Nanobody substitutions against an AraC family transcriptional regulator

The starting design was a 115-residue nanobody (VHH) modelled against an AraC family transcriptional regulator from Lachnospiraceae, whose sequence here may represent a single domain. All structures and binding effects below were calculated, and none was observed experimentally.

Target sequence: MIGWNEGVTNAISYIEENLDKELDIKDIADKAYVSAFYFQKIFHVLCEFTVGEYIRNRRLTLAAEKLASTDARVIDVALKYGYDAPDSFGRGF

Starting nanobody: QVQLQESGGGLVQAGGSLRLSCAASGSIISKNLVTWYRQAPGKQREWVATMLKSGVIAYASSVEGRFTLSRDNAKNTVYLQMNSLKPEDTAVYYCNLFAKRGFYWGQGTQVTVSS

In silico complex, binder last:
């Protein structure tokens, strides 16, 4: 009786609560009670973003707020939120 | 260019209600994810609620049961109905739109809940 919508809302809540930590697609999909493969397909259909795109854009927002409110270095914030290189992070601003 | 404007903030007593609005330029509210965030002084921006393109809504546990997200596609506006307000709900509330080309933010609207 749990609808697909409820599963997606559980997954979004989990992502939002763990953005500053490692996020594994398997753990995210478990919140929706489906396989990682199936979850990624359904998430893309409902949101027109991949799960990865969603997470990346959310992390970019948090990183931008951190930089605007503190004297943190770009490299330190980029590494905290899982960016591969400062160049990728810098372009997101 | 997408422009978002929040409104409806103000000063309210604990237990009271407010309705926030997020109006967008163009007919984009129904075509994208719309999220409310809030930021209290000295804290990071906190997720409040997201409306998916389908109309499905996810709420943060701290507001579930008290806040209700809705949209009016004809007015290209999303509403956040906030009931049973508490002092810890005091924050600047921001509307965000997830579009394929990026995130769009409004300027924020202040909500202050006095005890």
């Amino acid at each position: 009786m749990i609808g697909w919508n409820e599963g997606v809302t559980n997954a979004i809540s989990y992502i939002e609560e763990n953005l500053d930590k490692e996020l594994d697609i398997k753990d995210i999909a478990d919140k929706a009670y489906v396989s990682a493969f199936y979850f990624q397909k359904i998430f893309h259909v409902l949101c027109e973003f991949t799960v990865g795109e969603y997470i990346r854009n959310r992390r970019l927002t948090l990183a931008a707020e951190k930089l605007a409110s503190t004297d943190a270095r770009v490299i330190d914030v980029a590494l905290k939120y899982g960016y591969d290189a400062p160049d990728s992070f810098g372009r997101g601003f | 260019q997408v422009q978002l404007q929040e409104s409806g903030g103000g000063l309210v007593q604990a237990g009271g209600s407010l309705r926030l609005s997020c109006a967008a330029s163009g007919s984009i509210i129904s075509k994208n994810l719309v999220t409310w965030y809030r930021q209290a002084p000295g804290k990071q921006r906190e997720w409040v609620a997201t409306m998916l393109k389908s109309g499905v809504i996810a709420y943060a546990s701290s507001v579930e049961g008290r806040f209700t997200l809705s949209r009016d596609n004809a007015k290209n506006t999303v509403y956040l109905q906030m009931n049973s307000l508490k002092p810890e709900d005091t924050a600047v509330y921001y509307c965000n739109l997830f579009a394929k080309r990026g995130f769009y933010w409004g300027q924020g609207t202040q909500v202050t809940v006095s005890s």

Residues are numbered sequentially along each chain, not by an antibody scheme. The nanobody lay against a mostly helical surface, using its framework as well as its CDR loops. In CDR2, L52 rested on target I12 and C47, V56 on target N5, and A58 on target T9 and I12, while K53 formed a salt bridge with target E48. L33 in CDR1 touched target F49, and F98 in CDR3 lay against target N57 and R58. From the framework, Y37 hydrogen-bonded to target R58, R45 paired with target E65, W47 covered target S13 and E16, and W105 met target T61.

Each mutant was made from the working design, meaning the best design up to that point, and was compared with it. All substitutions were in the nanobody.

1. F98Y and F103E, both in CDR3, were together predicted to be neutral. F98 had packed against target N57 and R58, whereas the tyrosine lay against F49 and N57 and hydrogen-bonded to the latter. F103 had only grazed target N57 and T61, and the glutamate formed a salt bridge with R58 and a hydrogen bond to T61. Nanobody W47 also reached target E17. New polar contacts must repay the cost of stripping water from both partners, which may be why these brought no net gain. The starting design remained the working design.

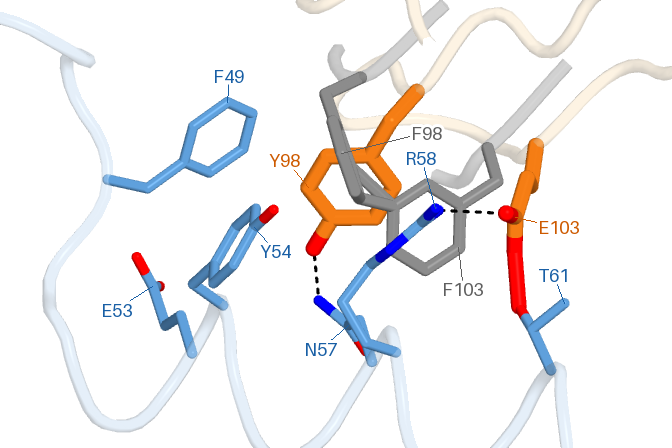
F98Y and F103E near target F49, N57, R58 and T61, with old side chains in gray, new ones in orange and target residues in blue. In every panel, a dashed line is a polar contact in that particular model; the text follows the consensus of the predictions, so the two can differ.

2. V56I in CDR2 increased predicted affinity. The valine had touched target N5, and the isoleucine, larger by one carbon, kept that contact and also reached target L46. Elsewhere, nanobody T35 gained a hydrogen bond to target R58, while nanobody Y37 stopped packing against it. The extra nonpolar contact with a leucine was a plausible source of the improvement. V56I was carried into the working design.

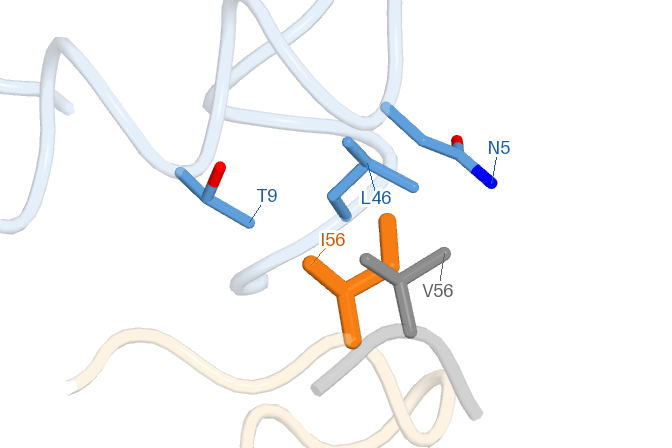
V56I with target N5, T9 and L46.

3. F98W in CDR3 left computed binding about the same. In the working design, F98 now lay against target F49, Y54, N57 and R58, and the tryptophan met those same residues. Nanobody L33 and K100 both lost their packing against target F49. The larger ring thus found no new partner and may have displaced its neighbors. F98 was retained.

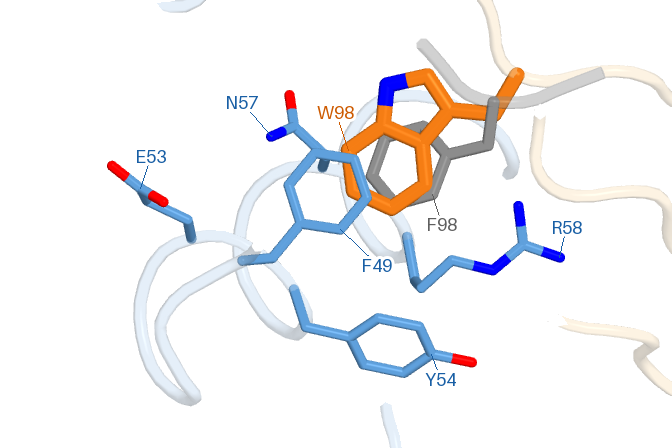
F98W among target F49, E53, Y54, N57 and R58.

4. K53S in CDR2 was disfavored by the calculation. The lysine had packed against target E48 and formed a salt bridge with it, which a short, uncharged serine cannot do. The mutant could not be placed on the target with confidence, so its contacts were unknown. Loss of the charge pair may have mattered in this background, and the working design kept K53.

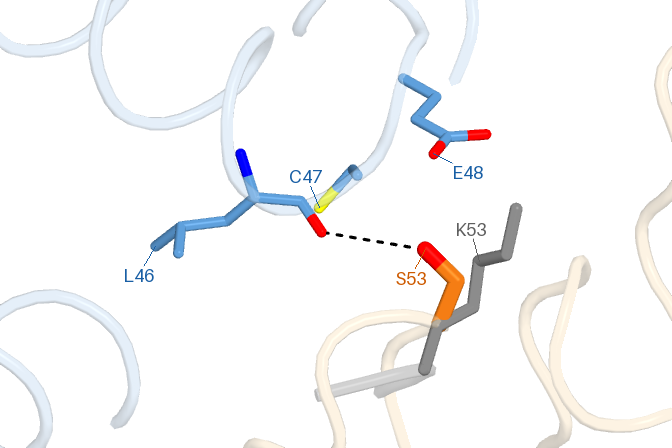
K53S beside target L46, C47 and E48.

5. F103M in CDR3 was predicted to be neutral. The phenylalanine by now rested on target L60, T61 and A64, and the methionine touched only T61. In the framework, nanobody Q39 gained a hydrogen bond to target E65, while R45 lost its salt bridge to that residue and Y37 lost contact with target L62. The small net effect suggested that the ring's wider coverage of this helix was worth little. The substitution was not adopted.

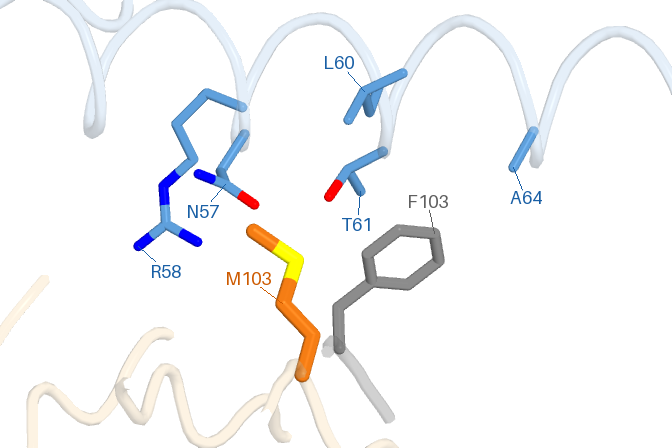
F103M near target L60, T61 and A64.

6. L33V in CDR1 and L52I in CDR2 were together predicted to stabilize the complex. The smaller valine kept the contacts that L33 had made with target F49 and Y54. L52 had been touching only target C47 in the working design, whereas the isoleucine packed against I12, L46 and C47. Nearby, nanobody T50 gained contact with target I12 and a hydrogen bond to target E16, and nanobody S54 formed a backbone-to-backbone hydrogen bond with target L46. The β-branched side chains may have let CDR2 settle more closely onto this hydrophobic patch, although neither substitution was tested alone. Both entered the working design.

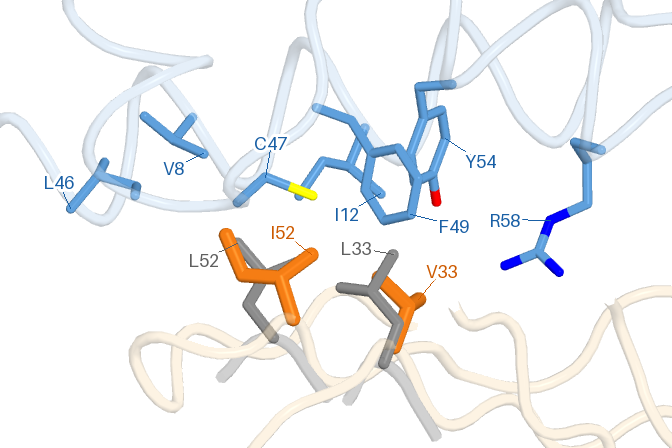
L52I and L33V with target I12, L46, C47, F49 and Y54.

7. V34M in CDR1 made no appreciable difference to predicted affinity. Neither side chain had a lasting contact with the target, consistent with a position that usually points into the nanobody core. Nanobody T50 lost its packing against target I12, apparently at little cost. V34 stayed.

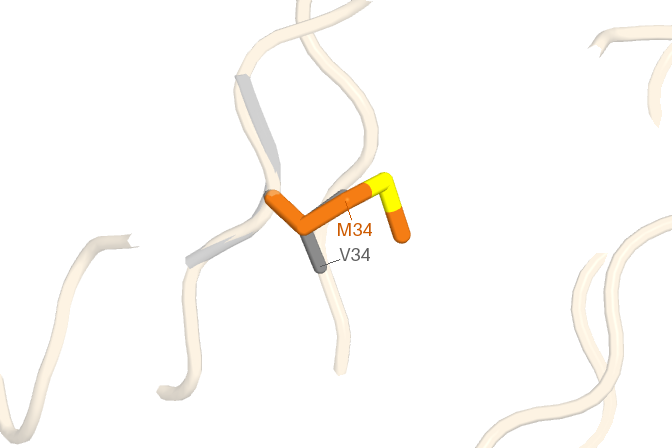
V34M, with no target residue close enough to be drawn.

8. With I56T in CDR2 and F98R in CDR3, computed binding went down sharply. I56 had packed against target N5, V8 and L46, and F98 against target F49, Y54 and N57. No reliable binding mode was found for the mutant. Threonine would bring a hydroxyl to a largely nonpolar contact, and arginine would place a positive charge near target R58. Either could have been harmful, and their effects could not be separated. Both were discarded.

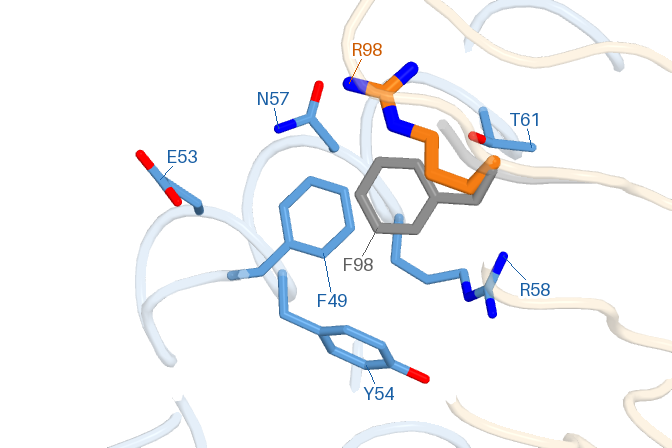
F98R near target F49, Y54, N57 and R58, with the mutant laid onto the earlier design's pose.

9. K53R in CDR2 and N96R in CDR3 were together predicted to be strongly deleterious. R53 preserved the lysine's packing and salt bridge with target E48. N96 had hydrogen-bonded to target R58, but R96 instead packed and paired with target E65. Nanobody T35 also lost its hydrogen bond to target R58, and nanobody Y37 and W105 lost their packing against target L62 and T61, respectively. This pattern suggested that the long, charged side chain at 96 had disturbed the surroundings of target R58, though the pairing with K53R left that unproven. The new salt bridge did not make up for the losses, and the working design was unchanged.

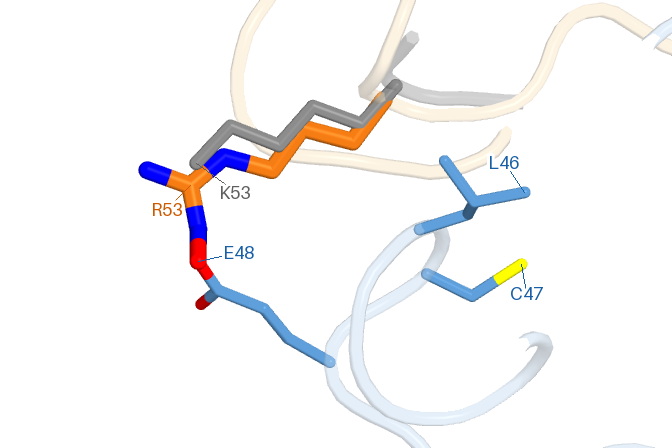
K53R beside target L46, C47 and E48.

10. I57V in CDR2 was neutral in the calculation. Isoleucine and valine each only brushed target T9, so the removed carbon had little to do at the interface. I57 was kept.

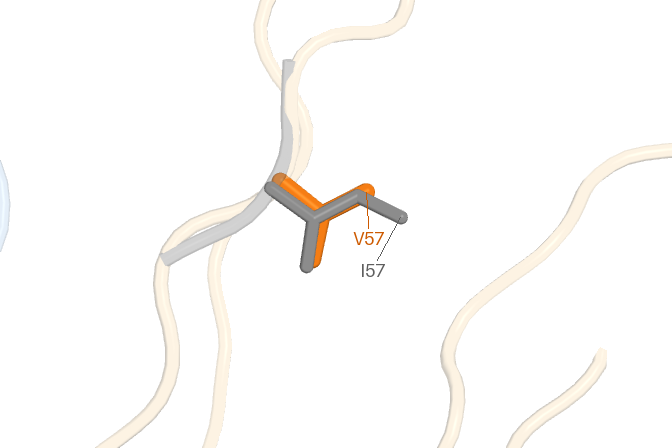
I57V, with no target residue within drawing range.

11. K100L in CDR3 decreased predicted affinity. The lysine had used its aliphatic stem to pack against target F49 and its amino group to make a salt bridge with target E53 and a hydrogen bond to the backbone of target E48. The leucine packed against F49, E53 and N57 but could make neither polar interaction, and the nanobody adopted a different pose. A purely hydrophobic side chain appeared to suit this acidic spot poorly. K100 remained in the working design.

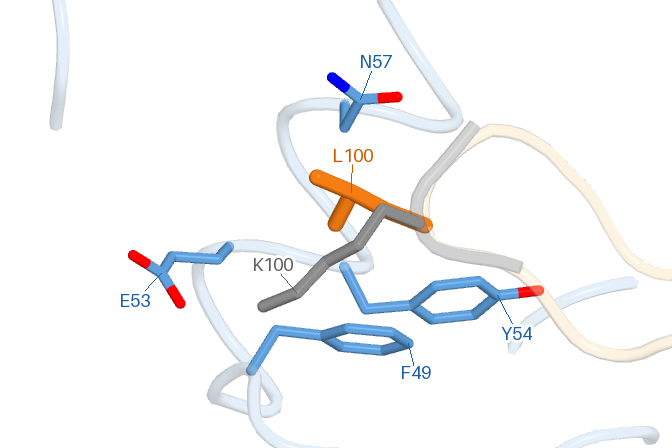
K100L near target F49, E53, Y54 and N57, with the old binder laid onto the new pose.

12. F98L in CDR3 was predicted to be beneficial. The leucine packed against target F49, Y54 and N57, just as the phenylalanine had, and the only other change was that nanobody T50 lost contact with target I12. These contacts did not explain the gain. A smaller, nonplanar hydrophobic side chain may simply have fitted better, which would agree with the lack of benefit from tryptophan or from the tyrosine-containing mutant. F98L was carried forward.

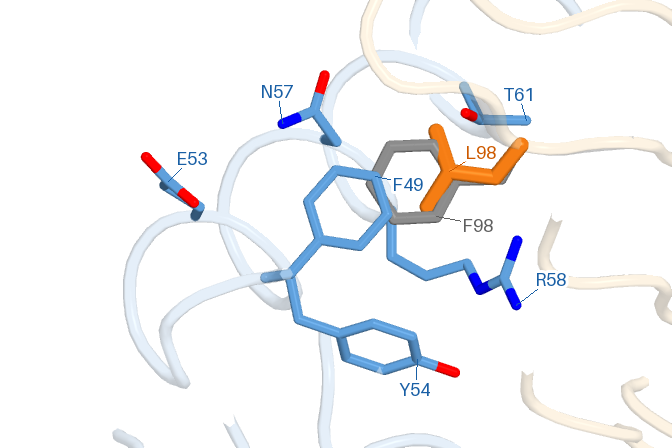
F98L among target F49, Y54, N57 and R58.

13. F103S in CDR3 left predicted affinity essentially unchanged. The ring's contacts with target L60, T61 and A64 gave way to packing and a hydrogen bond with T61 alone. As with methionine, losing the aromatic ring cost little, suggesting a tolerant position. The working design kept F103.

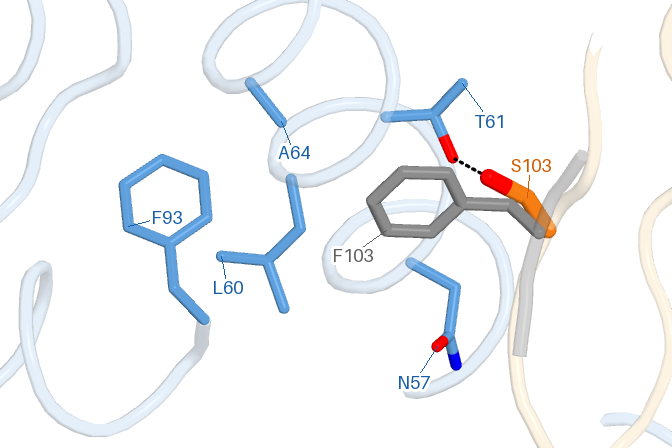
F103S near target L60, T61 and A64.

14. I52Y and S54W, both in CDR2, were together predicted to destabilize the complex. The tyrosine kept the isoleucine's contacts with target I12 and L46, lost C47, packed against target Y54, and hydrogen-bonded to target E16 and Y54. Nanobody S54 had packed against target L46 and shared a backbone hydrogen bond with it, whereas the tryptophan packed against target V45 and bonded to its backbone. Nanobody K53 took over the interactions with L46. Nanobody V33 moved from target F49 and Y54 to C47, and nanobody I56 lost target V8. The added bulk seemed to have pushed the loops out of their close fit, though neither substitution could be blamed individually. Neither was kept.

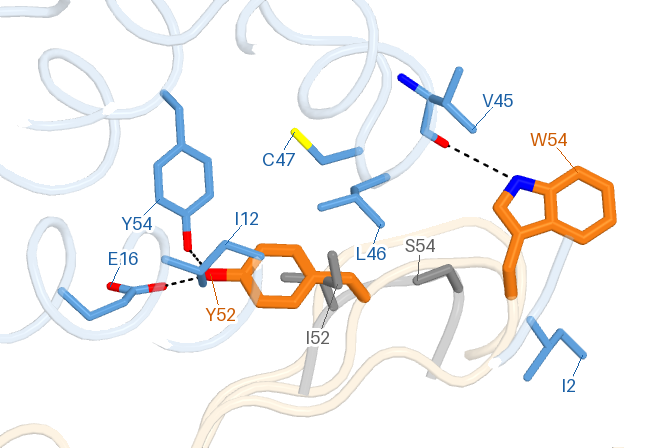
I52Y and S54W with target I12, E16, V45, L46, C47 and Y54.

15. K53S, retested in the working design that now included L33V, L52I and F98L, was predicted to be neutral. The packing and salt bridge with target E48 were lost, but the serine hydrogen-bonded to the backbone of target L46 and C47. Nanobody S54 gained a hydrogen bond to the L46 backbone, and nanobody T50 regained target I12. The contrast with mutant 4 suggested that a better-seated interface depended less on this charge pair. K53 was retained.

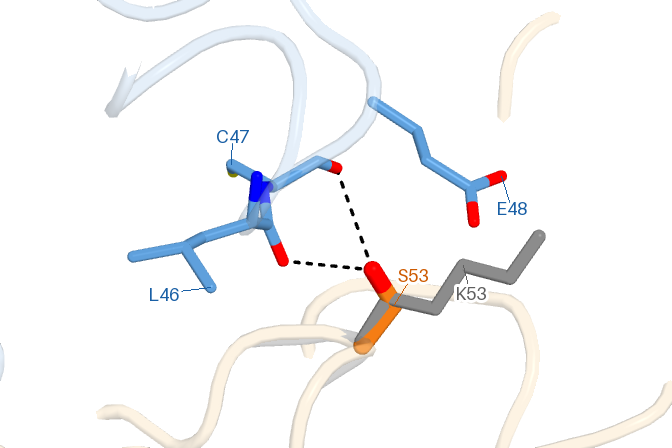
K53S with target L46, C47 and E48.

16. S54A in CDR2 with F103S in CDR3 neither raised nor lowered computed binding appreciably. The alanine kept the serine's packing and backbone hydrogen bond with target L46, as expected for a bond that needs no side-chain hydroxyl. S103 again traded the ring's wider contacts for packing and a hydrogen bond with target T61, and nanobody T50 touched target I12. The pair was not adopted.

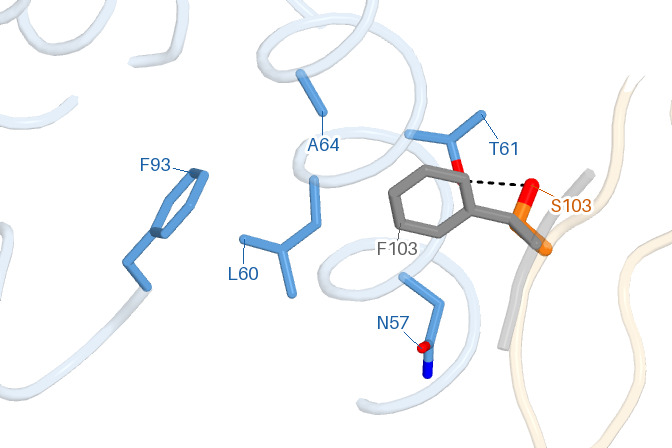
F103S alongside target L60, T61 and A64.

17. I28S in CDR1 with F103S in CDR3 was predicted to be neutral. Position 28 had no persistent target contact with either side chain. S103 once more gave up target L60 and A64, while touching and hydrogen-bonding to T61. The working design stayed as it was.

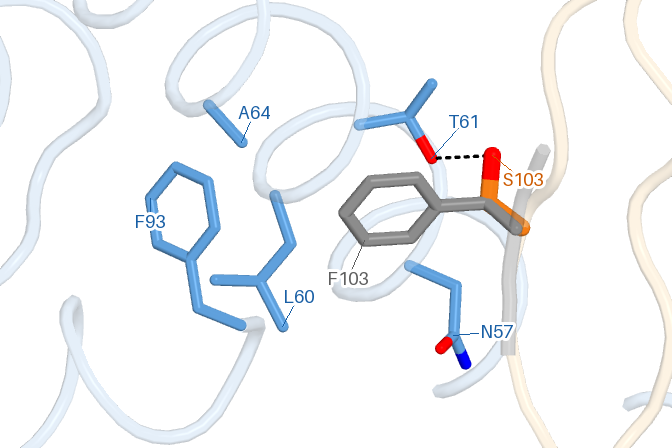
F103S with target N57, L60, T61 and A64.

18. I57V in CDR2, repeated in the current working design, had no clear effect on predicted affinity. Both side chains again only skimmed target T9, and nanobody T50 picked up contact with target I12. That contact had come and gone in several neutral mutants and seemed to matter little. I57 stayed.

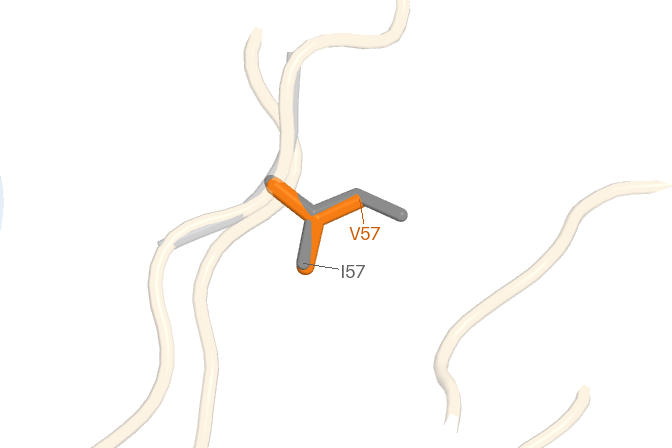
I57V, with no target residue near enough to be shown.

19. I28S alone, in CDR1, left computed binding about the same. Neither isoleucine nor serine engaged the target steadily, so the change in polarity had no evident partner to affect. It was not carried forward.

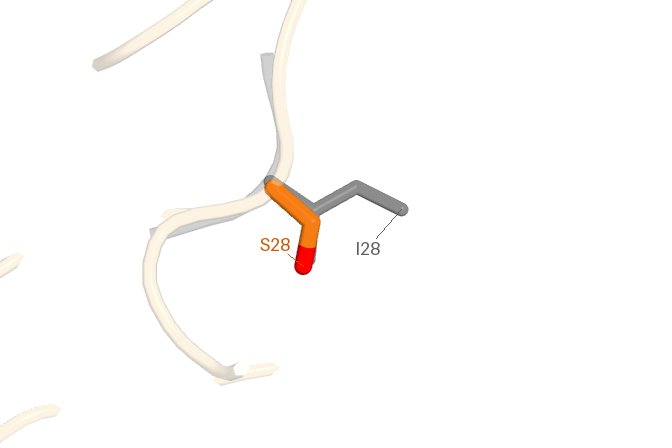
I28S, with no target residue close enough to appear.

The best design overall was mutant 12, which carried L33V, L52I, V56I and F98L. It was strongly favored over the starting design by the calculation, although confidence in its modelled interface was only moderate.

Final nanobody: QVQLQESGGGLVQAGGSLRLSCAASGSIISKNVVTWYRQAPGKQREWVATMIKSGIIAYASSVEGRFTLSRDNAKNTVYLQMNSLKPEDTAVYYCNLLAKRGFYWGQGTQVTVSS

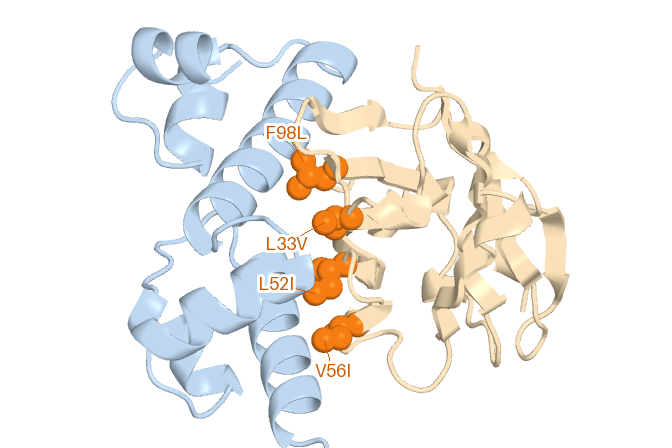
The whole final complex, with the target in pale blue, the nanobody in pale orange and side chains that differ from the start as orange spheres.

For this target, the predictions favored modestly sized aliphatic side chains on two neighboring patches. Nanobody I52 and I56 covered the patch formed by target V8, I12, L46 and C47, with a small residue at 54 bonding to the L46 backbone. Nanobody V33 and L98 covered target F49 and Y54. Around these, the favored design kept K100 against target E53, and T35, Y37 and N96 as uncharged hydrogen-bond partners for target R58. K53 paired with target E48 but became dispensable in the improved background. Framework R45, W47 and W105 also contributed to the modelled interface, though they were never varied.

Positions 28, 34, 57 and 103 tolerated the substitutions tried without any predicted gain. The calculation disfavored leucine in place of K100, large aromatics together at 52 and 54, threonine at 56 combined with arginine at 98, and arginines together at 53 and 96. Overall, it favored refining the hydrophobic fit while preserving the polar contacts at target E53 and R58, and a new salt bridge was not enough to raise predicted affinity.